# Mutating a minibinder against GDP-mannose pyrophosphatase

Target, GDP-mannose pyrophosphatase from Polyangiaceae: MPLPPVQRLSSAIIGRHGIFDIVRHEIEGTDGPRVYFTLQMPDWVSIAAVTTDGRIVLVQQYRHGINEVTLETAGGIVDEGETPELAARRELREETGFASKDLEPLGWVHPNPAVQNNRCHLFLARRAEAAGAPAPDEDEHIEPVVLSVGEVQKALDEGTIGHALAVVTLERALRRL

Starting binder, 66 residues: MSRRRRRDRYKYTEEDFEDFMKDLEKMEEDFNKKNKDDDDDDKSWFQFMMVIAAAIAIVQQFRNRR

This is the structural model for those sequences.
């Protein structure tokens, strides 16, 4: 049997908190109206960049939730008035110092559809070249790293790269190399 | 580039944090009042807790960028 659609009776933003809005939904439940909350957020981007000599540009980043430095793709928030491709070019340049003229969209995923309404747009950036120093925020502990494809494949296999968005971006990118 | 100005709109002051915490309290009261008699309370509660956890994680990340 197909899952029946949920009937939304109303929706309203009830709090605005910088990067996200809190949205209250009233829905028709089995025993009358029920309330659910979601986060309304801008879209995100994630970029697997491949250098002209065939290596992959990643970032090391500290993640509080696991108290570890991770290996991830470059990425960030799509700013107001920005397309996902422009955001991808900007985030790659800012976080890694690399630039590419050859961005191929790899589709998108929902980062957390139970909670958030946004998409993360995935990109393969080919023929990436160093274009200057990275320019991260002073509070961001983020460092670029360049690995061979073999090193990246090994990291994926072993779980050293374990952030879901980085994994999906790299797995899709590697299929196109 | 105005990268620092864009990033500043995602920083939280102590007043912003207090406002956020008040909204969380209102959400919990609203959720509990409206959903108390639902047979699917466990599933609703789990989704609600994930929203709360995600919101707190985001705010804490930007609060710590001072």
């Amino acid at each position: 049997m197909p899952l029946p659609p949920v009937q939304r009776l109303s929706s309203a933003i009830i709090g605005r908190h910088g990067i996200f809005d809190i949205v209250r939904h009233e829905i028709e439940g089995t025993d009358g109206p029920r309330v659910y909350f979601t986060l309304q957020m801008p879209d995100w981007v994630s970029i697997a960049a491949v250098t002209t000599d065939g290596r992959i540009v990643l970032v090391q980043q500290y993640r509080h939730g696991i108290n570890e430095v991770t290996l991830e793709t470059a990425g960030g928030i799509v700013d107001e008035g920005e397309t996902p491709e422009l955001a991808a070019r900007r985030e790659l340049r800012e976080e890694t110092g690399f630039a590419s003229k050859d961005l191929e969209p790899l589709g998108w995923v929902h980062p957390n559809p139970a909670v958030q309404n946004n998409r993360c747009h995935l990109f393969l950036a080919r023929r990436a070249e160093a274009a200057g120093a990275p320019a991260p925020d002073e509070d961001e502990h983020i460092e670029p790293v360049v690995l061979s494809v073999g090193e990246v494949q090994k990291a994926l296999d072993e779980g050293t790269i374990g952030h879901a968005l980085a994994v999906v971006t790299l797995e899709r990118a590697l299929r196109r190399l | 580039m105005s990268r620092r100005r864009r990033r500043d709109r995602y920083k939280y002051t102590e007043e912003d944090f207090e406002d956020f915490m008040k909204d969380l309290e209102k959400m919990e009261e609203d959720f509990n009042k409206k959903n108390k008699d639902d047979d699917d309370d466990d599933k609703s509660w789990f989704q609600f807790m994930m929203v709360i956890a995600a919101a707190i994680a985001i705010v804490q990340q930007f609060r710590n960028r001072r």

The site centred on target strands bearing H17, F20, I22, F37 and L39, bordered by charged residues such as R34, D79 and D137. The binder met it with two helices and their flanking loops. All structures and outcomes here were computed by a model, with no experimental check. Each mutant was made from, and compared with, the best binder so far, called the working design.

## N35E

Binder loop residue N35 lay against target R34 and hydrogen-bonded to the backbone of target V35. The N35E mutant was predicted to be less able to bind and was dropped. E35 and binder D40 formed salt bridges with target R34, which apparently did not make up for the lost backbone bond.

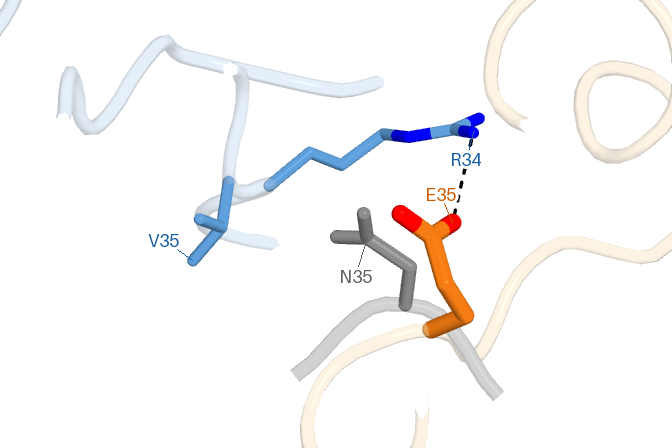
N35E beside target R34 and V35, with the old side chain gray, the new one orange and target residues blue. The close-ups each come from a single predicted structure, whose polar contacts are dashed; the description keeps to bonds found in a majority of the models.

## R7P/D8S

In the binder's N-terminal loop, R7 touched target D137 and D8 had no lasting contact. R7P/D8S was a predicted gain for binding and became the working design. P7 settled against target P42, I77 and D79, S8 hydrogen-bonded to D79 through backbone and side chain, and nearby salt bridges rearranged. Proline may have stiffened the loop while serine removed a negative charge near that aspartate, but their contributions were not separated.

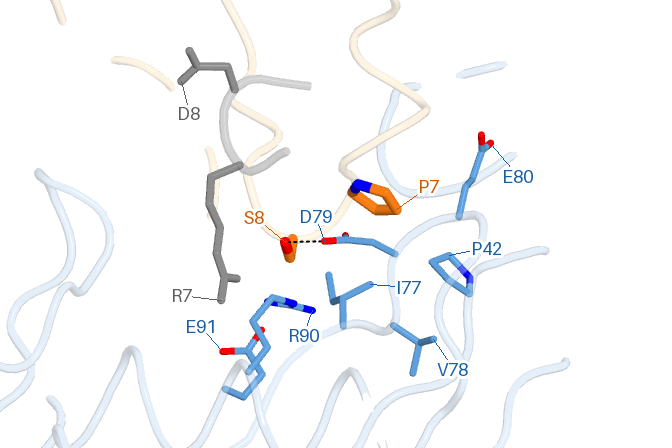
R7P/D8S near target P42, I77 and D79, with the old binder overlaid on the new pose.

## Q61W

Binder Q61, in helix 2, only grazed target R63. With Q61W, computed affinity fell sharply. Tryptophan also just brushed that arginine, while binder K11 lost its salt bridge to target D137 and binder Y12 its packing against target I19. The bulky ring may have disturbed the loop, though the contacts hardly explained so large a drop.

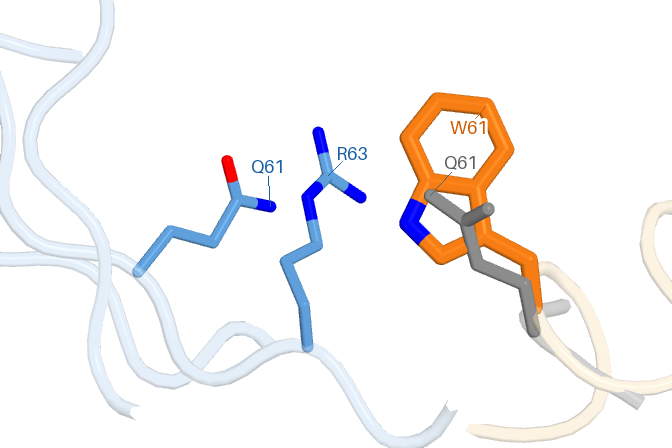
Binder mutation Q61W with the target's own Q61 and R63.

## S8T

Binder S8 hydrogen-bonded to target D79. The modelled outcome of S8T was a loss of binding. T8 made no lasting contact, and binder R6 also let go of D79. Threonine retains the hydroxyl, so its extra methyl probably did not suit the local loop geometry.

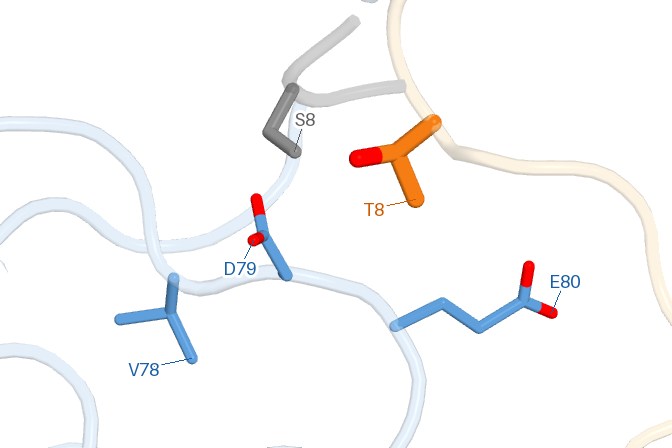
S8T near target V78, D79 and E80, with the old binder overlaid on the new pose.

## P7A/A54Y

Binder P7 rested on target P42, I77 and D79, while A54 in helix 2 skimmed target L39, N112, V115 and Q116. After P7A/A54Y, the binder was expected to hold on more loosely than the working design. Y54 gained packing and a hydrogen bond to target Q116, but A7 lost target P42 and binder S8 lost its bonds to target D79. A loosened loop was a plausible cause, though neither mutation was tested alone.

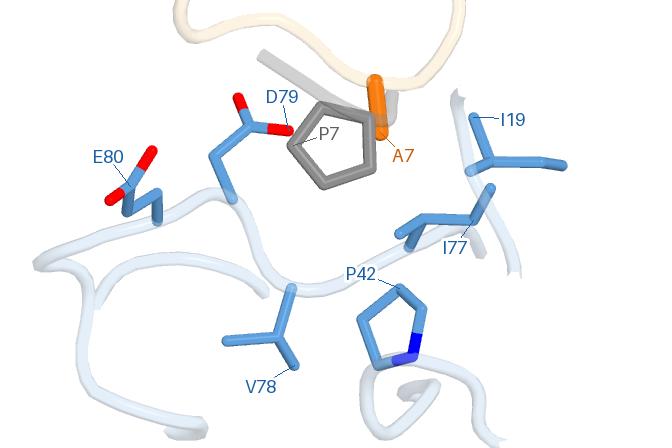
P7A with target I19, P42, I77 and D79.

## S8Y

The hydrogen bonds from binder S8 to target D79 were still part of the working design. For the S8Y mutant, predicted binding strength shrank. Y8 leaned on target I19, I77 and D79 without those bonds, and binder P7 came away from target P42 and I77. The ring seemed to compete with proline for the same surface.

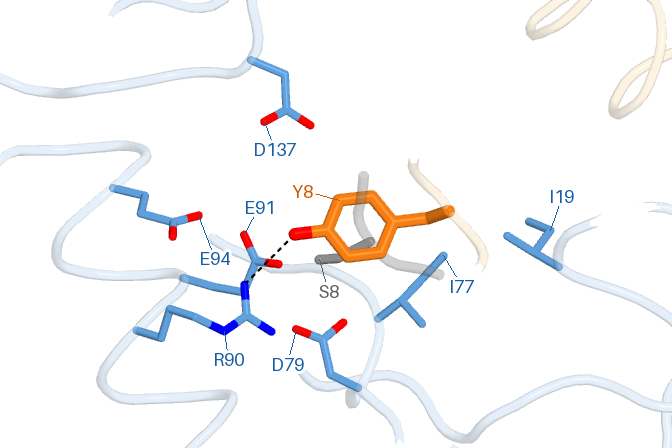
S8Y with target I19, I77 and D79.

## M27E

Binder M27, in helix 1, sat against target I22 and F37. M27E was predicted to leave the binder far less able to bind. The mutant could not be placed reliably on the target, probably because burying a carboxylate against hydrophobic side chains costs it its hydration.

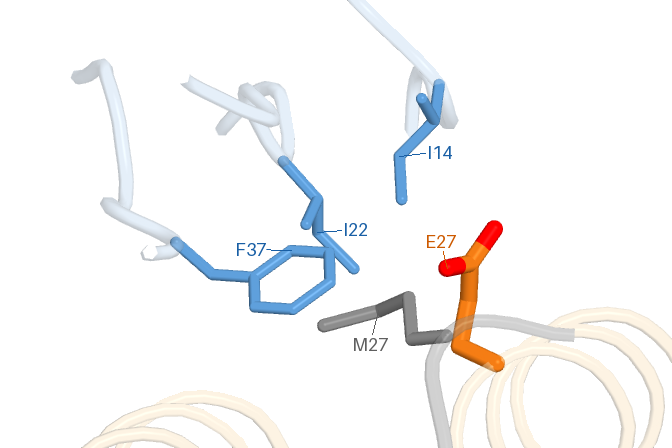
M27E with target I14, I22 and F37.

## R5K/Y12R

Binder R5 shared a backbone hydrogen bond with target E80, and binder Y12 both covered target H17 and I19 and bonded to their backbone. R5K/Y12R was a computed loss for binding. The pose shifted, K5 had no stable partner, and R12 kept only the bond to target H17. Losing the aromatic ring may have mattered, but the pair left that open.

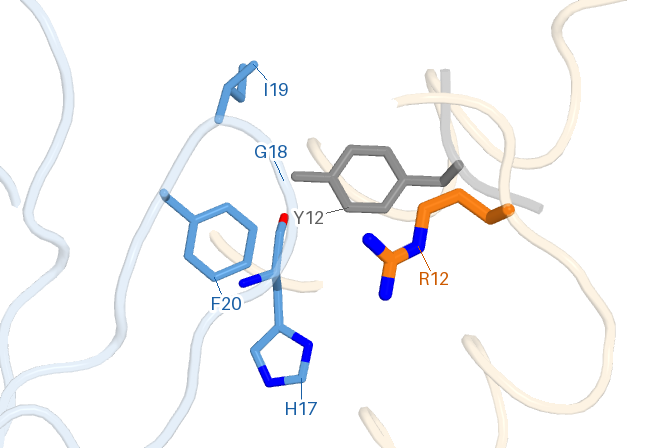
Y12R with target H17, G18, I19 and F20.

## F20L

Binder F20, in helix 1, contacted target H17 and the target's own F20. As a result of F20L, predicted affinity increased, and the mutation joined R7P/D8S in the working design. Leucine kept both partners, while binder M27 reached target I14 and binder P7 reached target I19. The smaller hydrophobic side chain may have let the binder seat more closely.

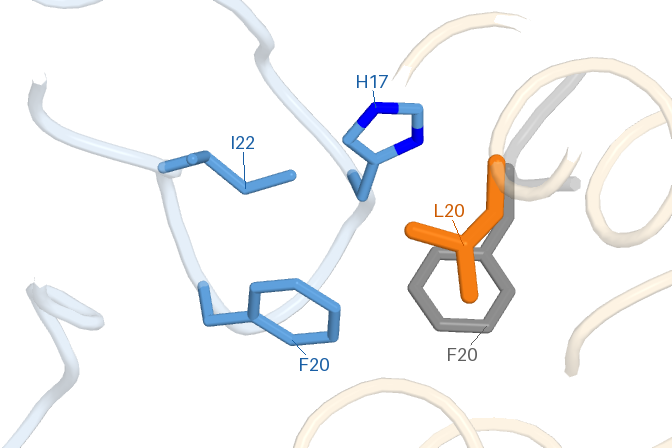
Binder mutation F20L with target H17, F20 and I22.

## D19E/A54I

Binder D19, in helix 1, was at the fringe of target H17, and binder A54 at the fringe of target L39 and V115. The predicted outcome of D19E/A54I was no real change in binding, so it was not kept. E19 stayed peripheral. I54 met both hydrophobic neighbours, but binder F62 lost target I77, perhaps cancelling any benefit.

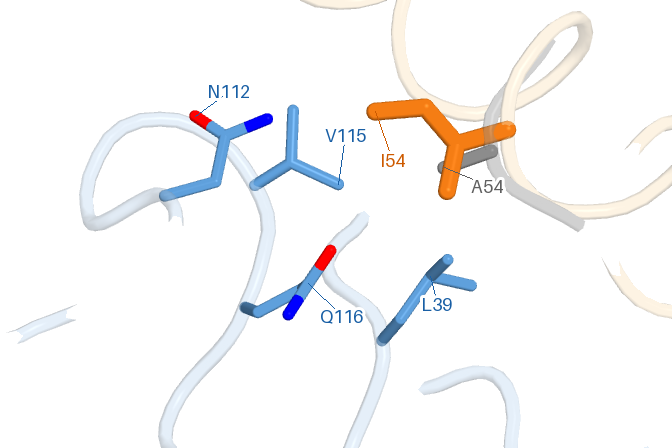
A54I with target L39, N112, V115 and Q116.

## K11H/N35W

Binder K11 formed salt bridges with target D137 and D139, and binder N35 engaged target R34 and V35. After K11H/N35W, the modelled grip was much looser than the working design's. Neither new residue held a contact. Mostly uncharged histidine is a poor partner for aspartates, and tryptophan did not reproduce asparagine's backbone bond, so either could have contributed.

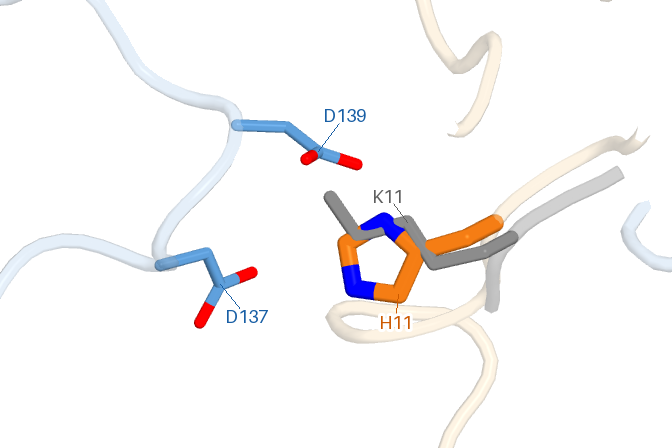
K11H with target D137 and D139.

## R6N/D23T

Binder R6 formed a salt bridge with target D79 but lay near the like-charged target R90. Binder D23, in helix 1, touched and hydrogen-bonded to target H17. For R6N/D23T, predicted binding strength persisted, and the working design stayed unchanged. N6 gave up attraction and repulsion together, possibly an even trade, and T23 preserved the hydrogen bond.

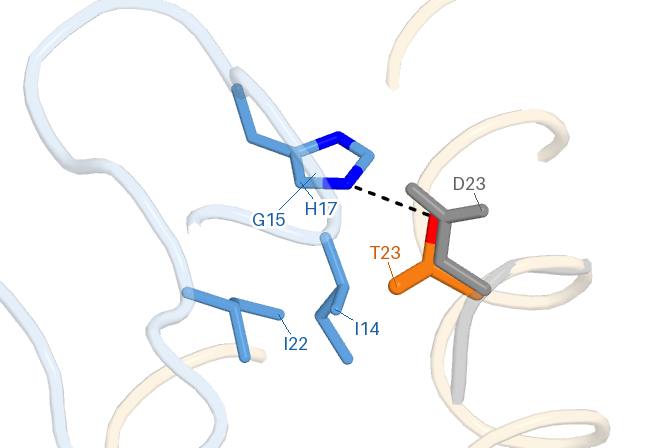
D23T with target I14, G15, H17 and I22.

## P7Y/K34E

Binder P7 contacted target I19, P42, I77 and D79. Binder K34, in helix 1, touched target V35 close to the positive target R24. P7Y/K34E was predicted to bind about as well as the working design and was not adopted. Y7 covered proline's partners plus target E80, and E34 removed the like-charge pairing. The contacts did not explain why this brought no gain.

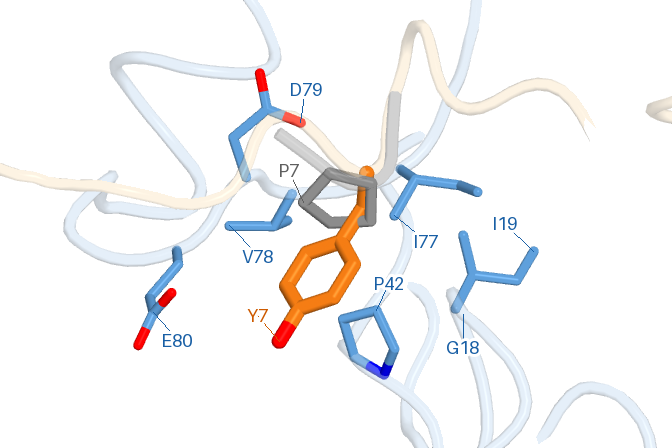
P7Y with target I19, P42, I77, D79 and E80.

## K11R/D38V

Binder K11 paired with target D137 and D139, while binder loop residue D38 paired with target R34 near the acidic target D31. K11R/D38V was binding-neutral in the model and was set aside. R11 kept the bridge to target D137, suggesting that either basic residue could serve. V38 still touched target R34, shedding attraction and repulsion alike.

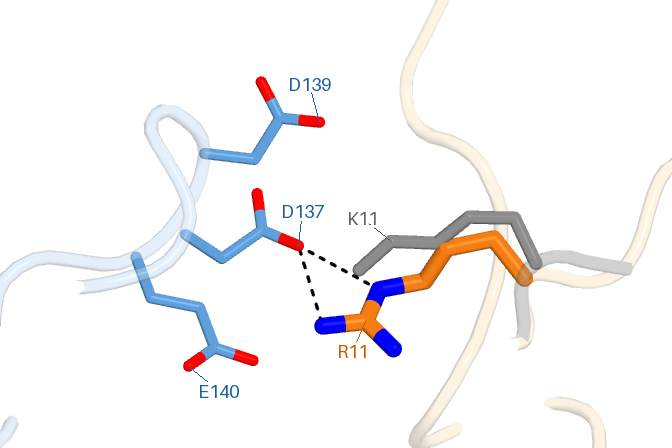
K11R with target D137, D139 and E140.

## K34E/A55K

Binder K34 lay by target V35 and R24, and A55 in helix 2 nestled against target F20 and L39. With K34E/A55K, predicted affinity decreased steeply, and no dependable binding arrangement emerged. K34E had been tolerated alongside P7Y, so suspicion fell on A55K, which put a long, charged side chain in a tight hydrophobic spot.

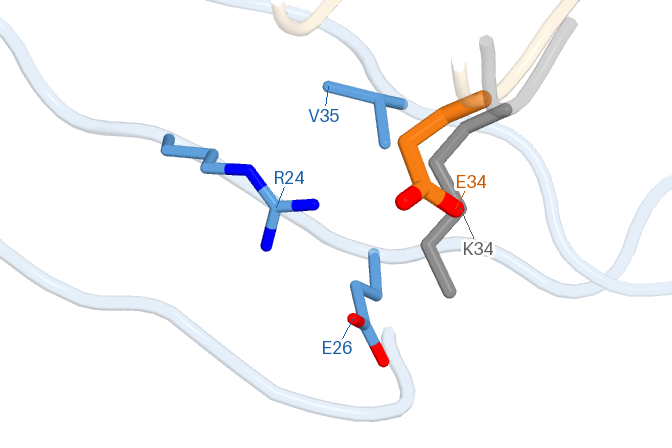
K34E with target R24, E26 and V35.

## R5D

Binder R5 met target E80 backbone to backbone. The computed outcome of R5D was essentially unchanged binding, and it was not carried forward. D5 made the same hydrogen bond, which probably explained why reversing the side chain's charge mattered so little.

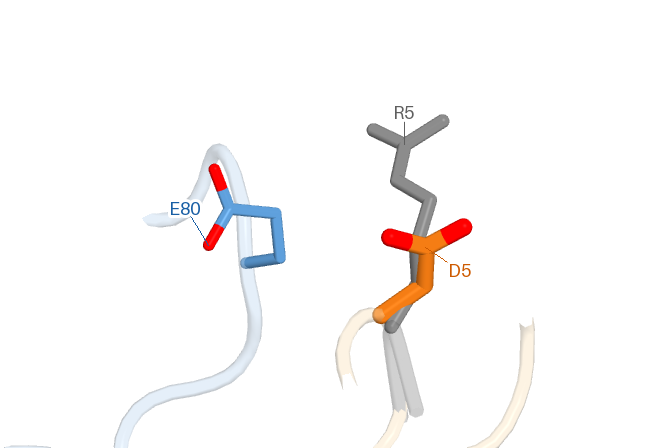
R5D with target E80.

## L20Y

Binder L20 fitted against target H17 and F20. After L20Y, the binder was expected to hold on far more loosely than the working design, and its placement became uncertain. Phenylalanine had been accommodated here, though less well than leucine, so tyrosine's added hydroxyl probably lacked room or a bonding partner.

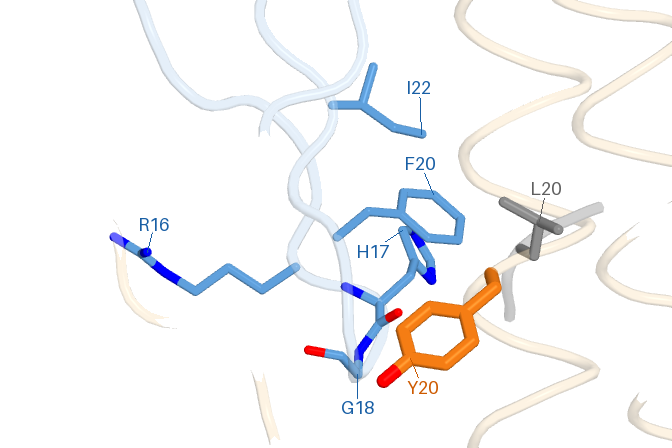
L20Y near target H17, F20 and I22, with the mutant overlaid on the earlier design's pose.

## D23T/F48L

Binder D23 hydrogen-bonded to target H17, and F48 in helix 2 rested on target F37. For D23T/F48L, modelled binding strength held, and neither mutation was retained. T23 kept the bond and reached target I14, and L48 still met target F37, although binder M27 lost target I22. Both replacements apparently did their predecessors' main jobs.

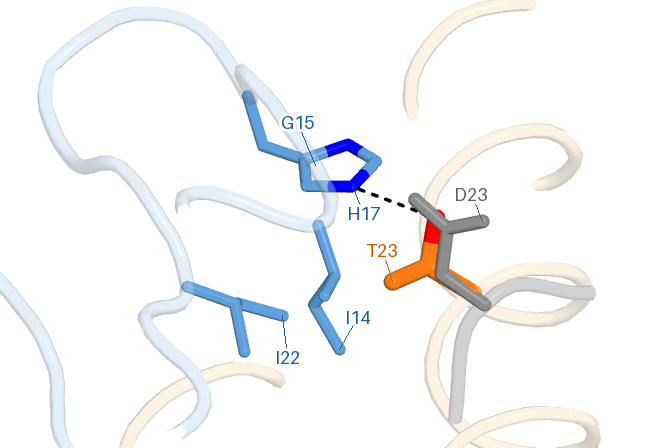
D23T with target I14, G15, H17 and I22.

## What the predictions favor

The best design carried R7P/D8S/F20L. It was predicted to bind far better than the starting binder, with a confidently modelled interface.

Final binder: MSRRRRPSRYKYTEEDFEDLMKDLEKMEEDFNKKNKDDDDDDKSWFQFMMVIAAAIAIVQQFRNRR

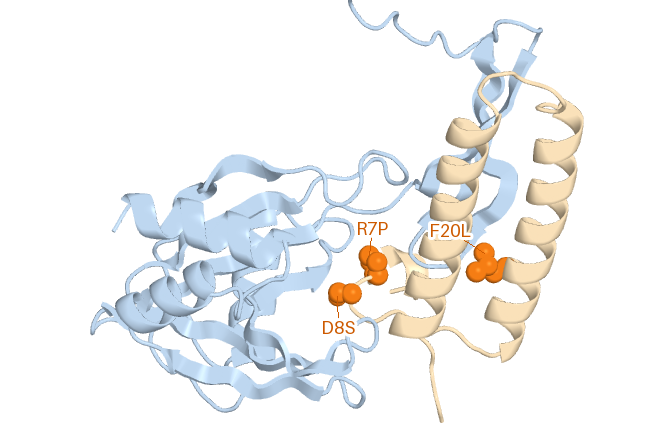
The final complex, with the target pale blue, the binder pale orange and the side chains that differ from the start as orange spheres.

The predictions favored a hydrophobic centre against target F20, I22, F37 and L39. On the binder, that meant leucine ahead of an aromatic ring at 20, methionine at 27, phenylalanine or leucine at 48, and probably a small residue at 55. Binder V51, I58, V59 and F62 extended this surface but were never varied.

In the N-terminal loop, they favored proline at 7, with tyrosine a possible alternative, and serine at 8 to bond with target D79. Paired mutants suggested keeping a basic residue at 11 for target D137 and tyrosine at 12 for target H17 and I19. Further along, aspartate or threonine at 23 could bond to target H17, and asparagine at 35 suited the backbone of target V35.

The predictions argued against charge in the hydrophobic centre, tyrosine at 20, tryptophan at 61, and threonine or tyrosine at 8. Extra packing or salt bridges did not reliably improve predicted binding, especially when existing hydrogen bonds were lost in exchange.